User: Which surface does this minibinder cover on its target, a thiol-disulfide isomerase/thioredoxin from Burkholderiales?

Target: MPASEPLLIACLCAAWCGTCREYEPLFDSLRSEHPGARFAWVDIEDNDEVLGPIDVENFPTLLIARGDTPLFFGTVMPHLQTLARLVQSAVDGNLPGVREAGLEGMPARIRALPSDGL

Starting binder: PSREEREIIERILKTGDRREKIKLLHRLLKEGGFSDKEIEFYMRAAYNPEIFEETLREVVRRL

Here is the predicted structure of the unmutated complex.
């Protein structure tokens, strides 16, 4: 039943980050495999309002949410298998969720970005 | 340092907003002609709040 709410898979990155550039093609490959999910690439220097009270200290950082409920938040290595397993677990409803204070509004703020035309 | 660089430094020192400081440091590095590798090195350091002030001092010294 949670599968009816839209998934968001967002990568928080910065333009200077070489590791993020390695991650981007992996991210794009999964986007094509999961058309029902929203994949967002977010430069947090340009869009720091999405962070709310959260400080990101390492890049890339991944957020996965269903609807407005965060399911995963953390720094990720640029490995396709790791990302693929996380996304599939989210699709299957097998991620336990995240209780970190301050994350609650982040999915909505990311969804509000003007990225639909990209 | 150039006039543009001095203006950026003054803004960094005046603001109380950590995120604004970080964005201004990125701009300062670009204005200072640092290479892409140097920019990545200093920006990763700048995102660590424990060493931000030391990072800023080193960047300014190299201008």
């Amino acid at each position: 039943m949670p599968a009816s709410e839209p998934l968001l898979i967002a990568c928080l990155c910065a333009a200077w980050c070489g590791t993020c550039r390695e991650y981007e093609p992996l991210f794009d490959s999964l986007r094509s495999e999961h058309p029902g999910a929203r994949f967002a690439w977010v430069d947090i220097e340009d869009n720091d309002e999405v962070l709310g009270p959260i400080d990101v200290e390492n890049f890339p950082t991944l957020l996965i949410a269903r609807g407005d409920t965060p399911l995963f938040f953390g720094t990720v290595m640029p490995h396709l298998q790791t990302l693929a397993r996380l996304v599939q677990s989210a699709v299957d409803g097998n991620l336990p969720g995240v209780r970190e204070a301050g994350l609650e509004g982040m999915p909505a703020r990311i969804r509000a970005l003007p990225s639909d035309g990209l | 340092p150039s006039r543009e660089e001095r203006e950026i430094i003054e803004r960094i020192l005046k603001t109380g907003d950590r995120r604004e400081k970080i964005k201004l440091l990125h701009r300062l590095l670009k204005e200072g002609g640092f290479s892409d590798k140097e920019i990545e090195f200093y920006m990763r350091a700048a995102y660590n709040p424990e060493i931000f002030e030391e990072t800023l001092r080193e960047v300014v010294r190299r201008l």

Expert: It covers the target's W16–T19 segment and a neighbouring, largely acidic stretch from I44 to F59, mainly using its second and third helices. All structures and effects on binding here are computed, not measured. Each design is made from, and compared with, the best so far, called the reference.

User: What does R18I/H26Y/P49A do to the starting binder?

Expert: Predicted binding is much weaker, and no reliable pose emerges. In the reference, binder R18 forms a salt bridge with target D55, H26 hydrogen-bonds to target E45, and P49 rests against target E57. Any of these could be disturbed, so no single replacement takes the blame.

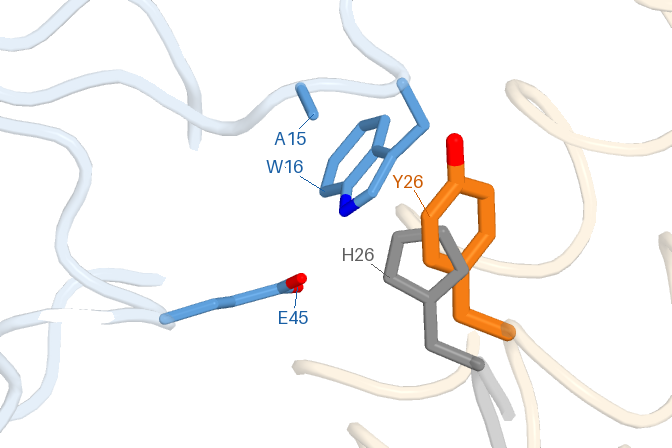
H26Y near target A15, W16 and E45, with the old side chain gray, the new one orange and target residues blue. Only one of the repeated predictions is pictured each time, with dashes for its possible hydrogen bonds; some don't hold up in repeat predictions, and the text doesn't count them.

User: What about M43F, in helix 3?

Expert: It is expected to reduce affinity sharply. Binder M43 lies against target W16, while the phenylalanine design has no dependable pose. A rigid ring may not fit where flexible methionine does.

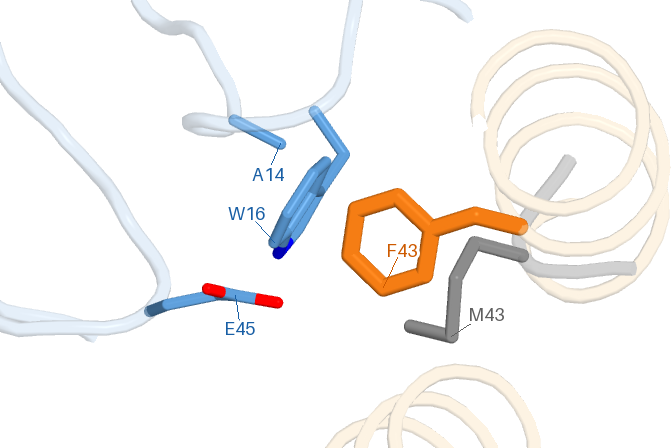
M43F with target A14, W16 and E45.

User: How does R19V/Y47N fare?

Expert: The modelled interface deteriorates greatly, leaving the binder's placement uncertain. Binder R19 pairs with target D55 and hydrogen-bonds to the backbone of D48, G52 and I54. Binder Y47 touches target W16, I44, E45, E57 and F59, and hydrogen-bonds to E45. Both replacements are probably too short to span those contacts.

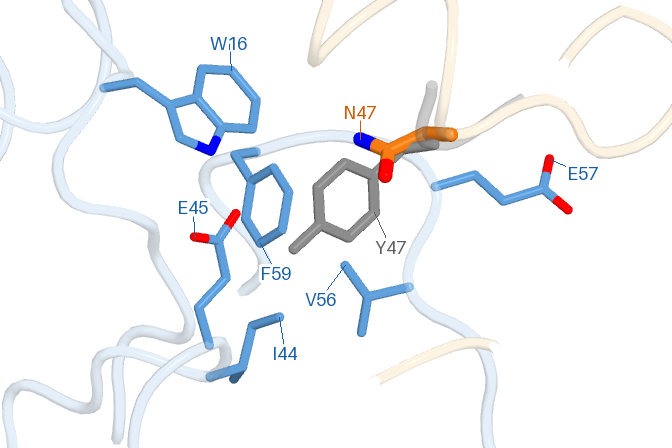
Y47N, laid onto the reference pose, with target W16, I44, E45, V56, E57 and F59.

User: And N48Q, in the loop after helix 3?

Expert: Predicted affinity is higher, and this becomes the reference. Binder N48 has no persistent target contact, whereas Q48 hydrogen-bonds to the backbone of target E57. The extra methylene plausibly brings the amide within reach.

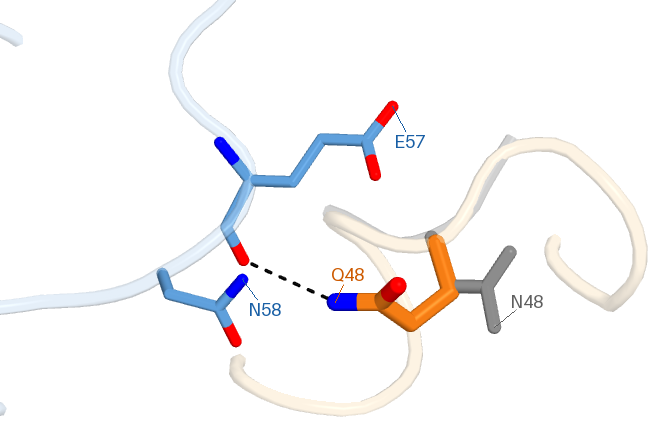
N48Q beside target E57 and N58.

User: What happens with E40D/M43L/Y47L?

Expert: The combination is predicted to be strongly deleterious and yields no trustworthy pose. All three original residues touch target W16, and binder E40 also meets target C17 and hydrogen-bonds to the G18 backbone. Shortening the acid, branching the methionine position and removing the aromatic ring may together spoil that fit.

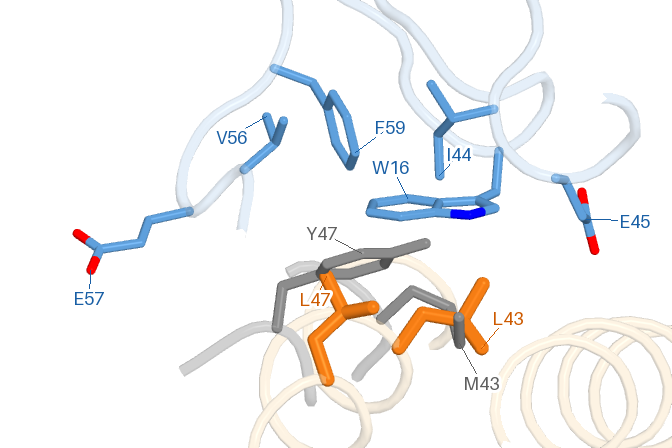
Y47L and M43L with target W16, I44, E45, V56, E57 and F59.

User: Does E53D, in helix 4, matter?

Expert: It is predicted to be neutral and is not kept. Neither acid makes lasting contact with the target, and the charge stays the same.

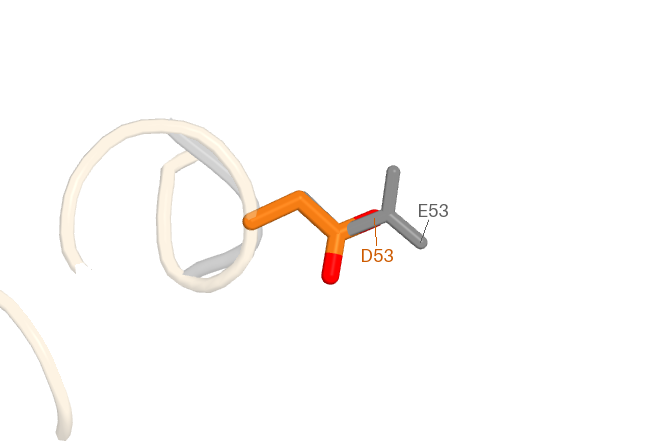
E53D, with no target residue close enough to draw.

User: What about I22L/H26N, in helix 2?

Expert: Predicted binding is about the same, so the reference stays. Binder I22 only grazes target E45, and L22 makes no stable contact. N26 gives up histidine's packing against target W16 but retains the hydrogen bond to E45, suggesting that a small polar group can serve here. Elsewhere, binder K23 and Q48 gain hydrogen bonds to the target's E45 backbone and N58, respectively, which may offset the loss.

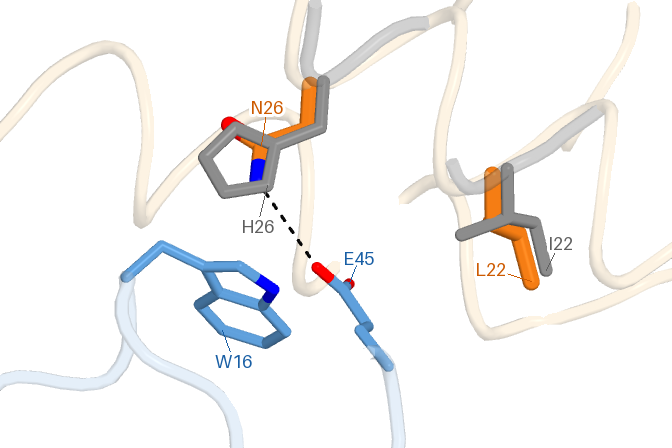
H26N and I22L near target W16 and E45.

User: How does R19F/R44G/P49N compare?

Expert: Predicted affinity is far lower. Binder F19 still lies against target D48 and L51, without arginine's polar bonds. G44 merely brushes target W16 and V56, whereas R44 packs against W16 and hydrogen-bonds to target T19 and the F59 backbone. N49 gains hydrogen bonds to target D55, but binder Y47 loses its bond to target E45. That loss and the missing side chain at 44 are plausible causes, though neither is isolated.

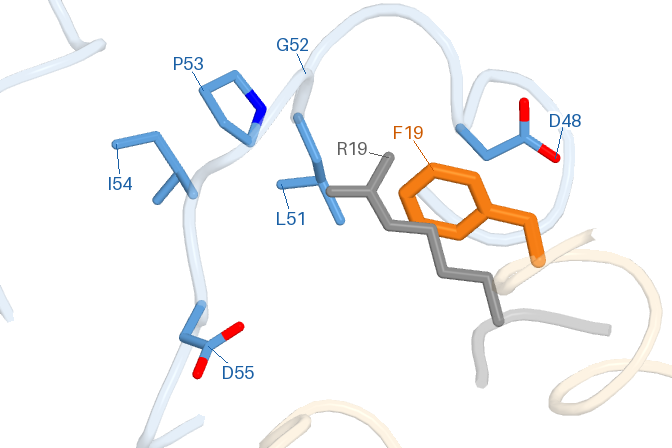
R19F with target D48, L51, G52, P53, I54 and D55.

User: And K37D/A45R, in helix 3?

Expert: The modelled interface improves, and both replacements join the reference. Neither binder position touches the target consistently, before or after, so the contacts do not explain the gain.

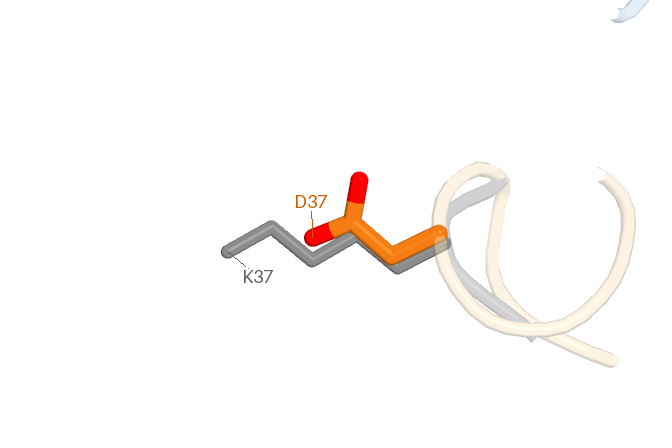
K37D, with no target residue near enough to show.

User: What does L13E do in helix 1?

Expert: Predicted affinity is essentially unchanged, and the reference keeps leucine. Neither side chain engages the target, which may be why the added charge is tolerated.

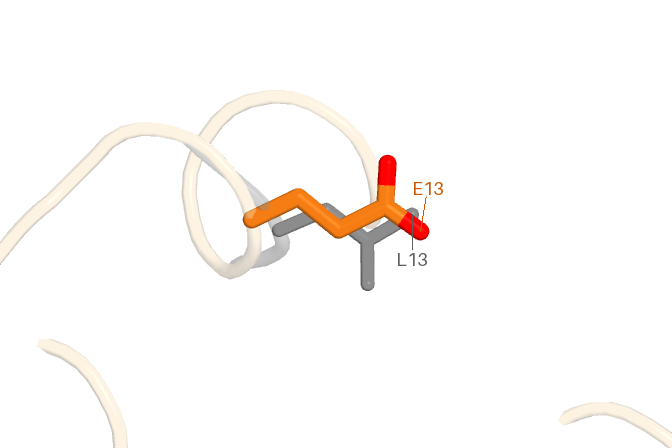
L13E, with no target residue within drawing range.

User: What comes of I22A/R44K/Y47E?

Expert: Predicted binding is far weaker, with no convincing pose. Binder I22 contributes little direct contact, and lysine preserves the positive charge at 44. Y47E trades a broadly packed ring for a negative charge near target E45 and E57, making it the likeliest culprit, although the replacements come together.

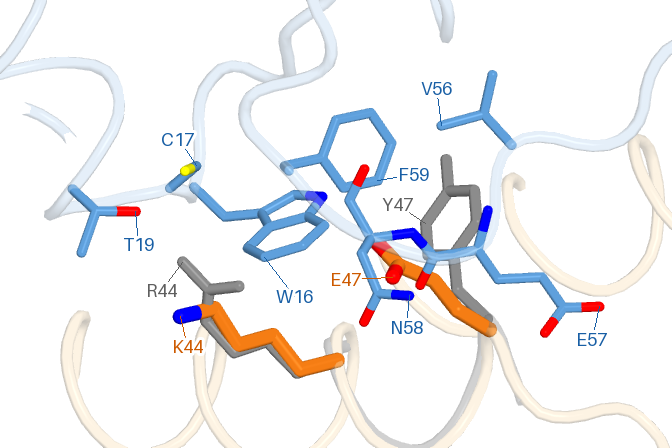
Y47E and R44K, laid onto the reference pose, with target W16, C17, T19, V56, E57, N58 and F59.

User: How about R19E/E40M/M43V?

Expert: This is expected to reduce affinity greatly, and the binder finds no well-defined position. Binder E19 would face target D48 and D55 with a like charge. M40 lacks the carboxylate that bonds to the target's G18 backbone, and V43 offers less reach toward target W16. Any of these could contribute.

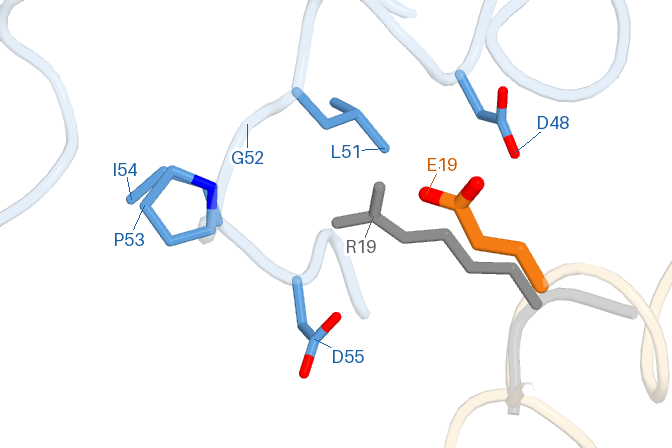
R19E, laid onto the reference pose, with target D48, L51, G52, P53, I54 and D55.

User: And M43Y alone?

Expert: The modelled interface deteriorates severely, again without a reliable pose. Tyrosine and phenylalanine each have this effect as single replacements, suggesting that methionine's spot against target W16 accommodates an aromatic ring poorly.

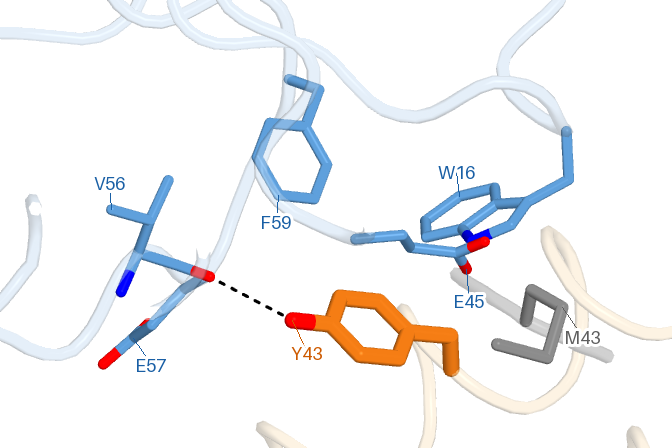
M43Y with target W16, E45, V56, E57 and F59.

User: What about T15S, in the loop before helix 2?

Expert: The prediction is neutral, so threonine stays. Removing its methyl group alters a binder position that has no sustained target contact in either form.

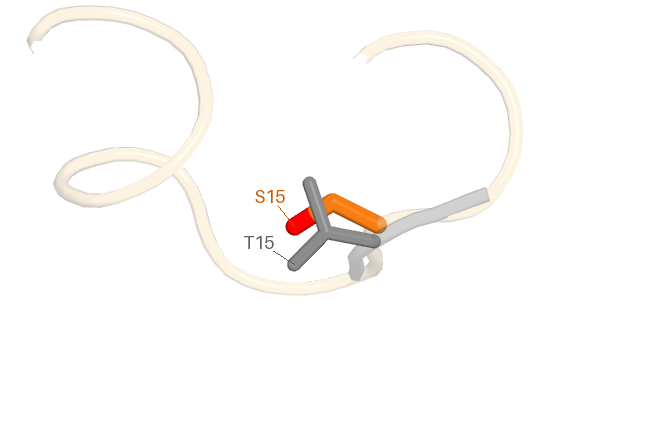
T15S, with no target residue nearby to draw.

User: How does R19I/I22N/R44K do?

Expert: Predicted binding is stronger, and all three enter the reference. Binder I19 keeps the packing against target D48 and L51 but loses the salt bridge and backbone hydrogen bonds. K44 still lies against target W16, without arginine's bonds to target T19 and F59. N22 has no steady contact, and binder E20 now sits near the like-charged target D48.

These contacts do not account for the gain, and no single replacement can claim it. They do suggest that the polar bonds of both arginines are dispensable in this setting.

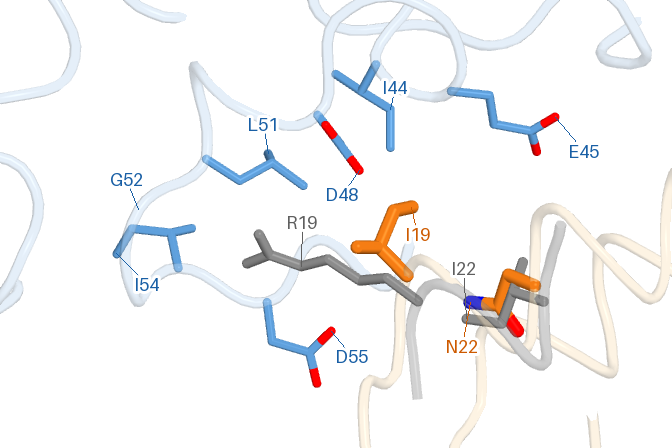
R19I and I22N with target I44, E45, D48, L51, G52, I54 and D55.

User: What is the effect of E7R/Y47F/P49K?

Expert: Predicted affinity drops a long way. Binder F47 still packs against target W16, E57 and F59 and adds V56, but it loses I44 and has no hydroxyl to bond with E45. K49 trades proline's contact with target E57 for a salt bridge to D55, while position 7 stays off the interface. Binder K23 also loses its salt bridge to target D48, and E40 its packing on target W16. The missing hydroxyl may matter, but so may these wider shifts.

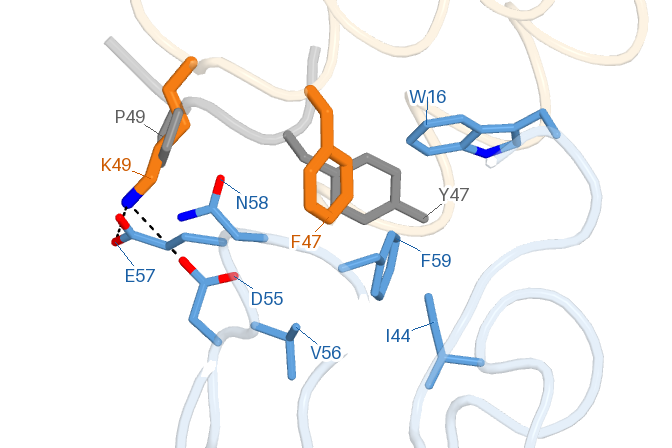
Y47F and P49K with target W16, I44, D55, V56, E57, N58 and F59.

User: And Q48F?

Expert: It is predicted to be highly deleterious, with no credible pose. Phenylalanine's side chain cannot make glutamine's hydrogen bond to the backbone of target E57. Since asparagine supports a pose without that bond, the ring's bulk or hydrophobicity probably matters too.

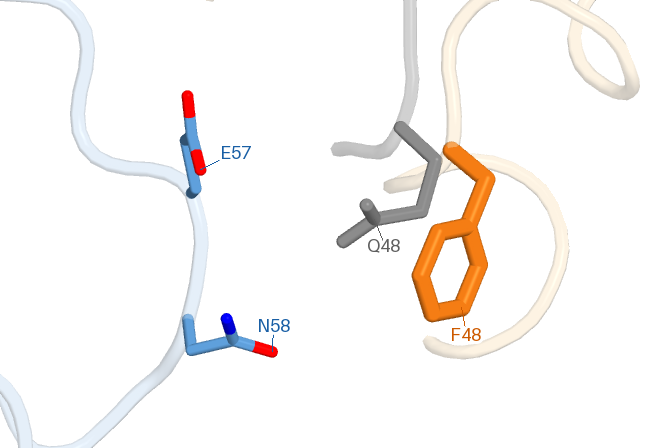
Q48F beside target E57 and N58.

User: Which design is best overall, and what does this target want?

Expert: The best carries R19I/I22N/K37D/R44K/A45R/N48Q. Its predicted binding is much stronger than the start's, and its interface is modelled with confidence.

Final binder: PSREEREIIERILKTGDRIEKNKLLHRLLKEGGFSDDEIEFYMKRAYQPEIFEETLREVVRRL

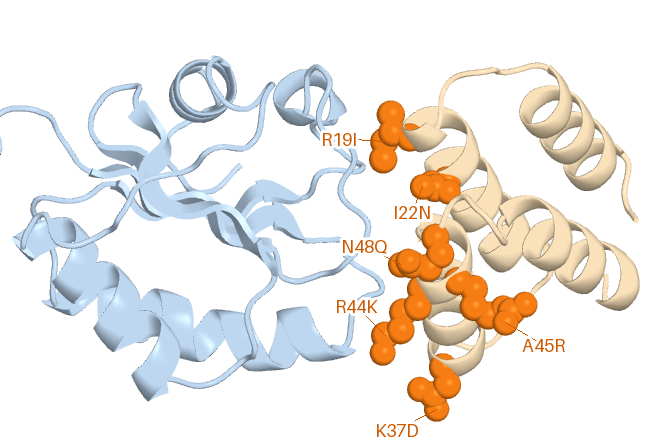
The final complex, with the target pale blue, the binder pale orange and side chains that differ from the start as orange spheres.

The predictions favor surrounding target W16 with binder E40, a flexible M43, a long basic residue at 44 and Y47. That tyrosine also reaches target I44, E57 and F59 and hydrogen-bonds to E45. Every design replacing it has much lower predicted affinity, though always alongside other changes.

Around this core, they favor glutamine at binder 48 for the backbone of target E57, and a polar histidine or asparagine at 26 for target E45. Binder K23 pairs with target D48, and P49 rests on target E57. At binder 19, isoleucine can cover target D48 and L51 without a salt bridge. K37D/A45R is favored as a pair, for reasons the contacts leave open.

The clearest things to avoid are aromatic rings at binder 43 and phenylalanine at 48. Acids at 19 or 47, facing an acidic surface, and glycine at 44 also look unfavorable, though that evidence comes only from combined replacements.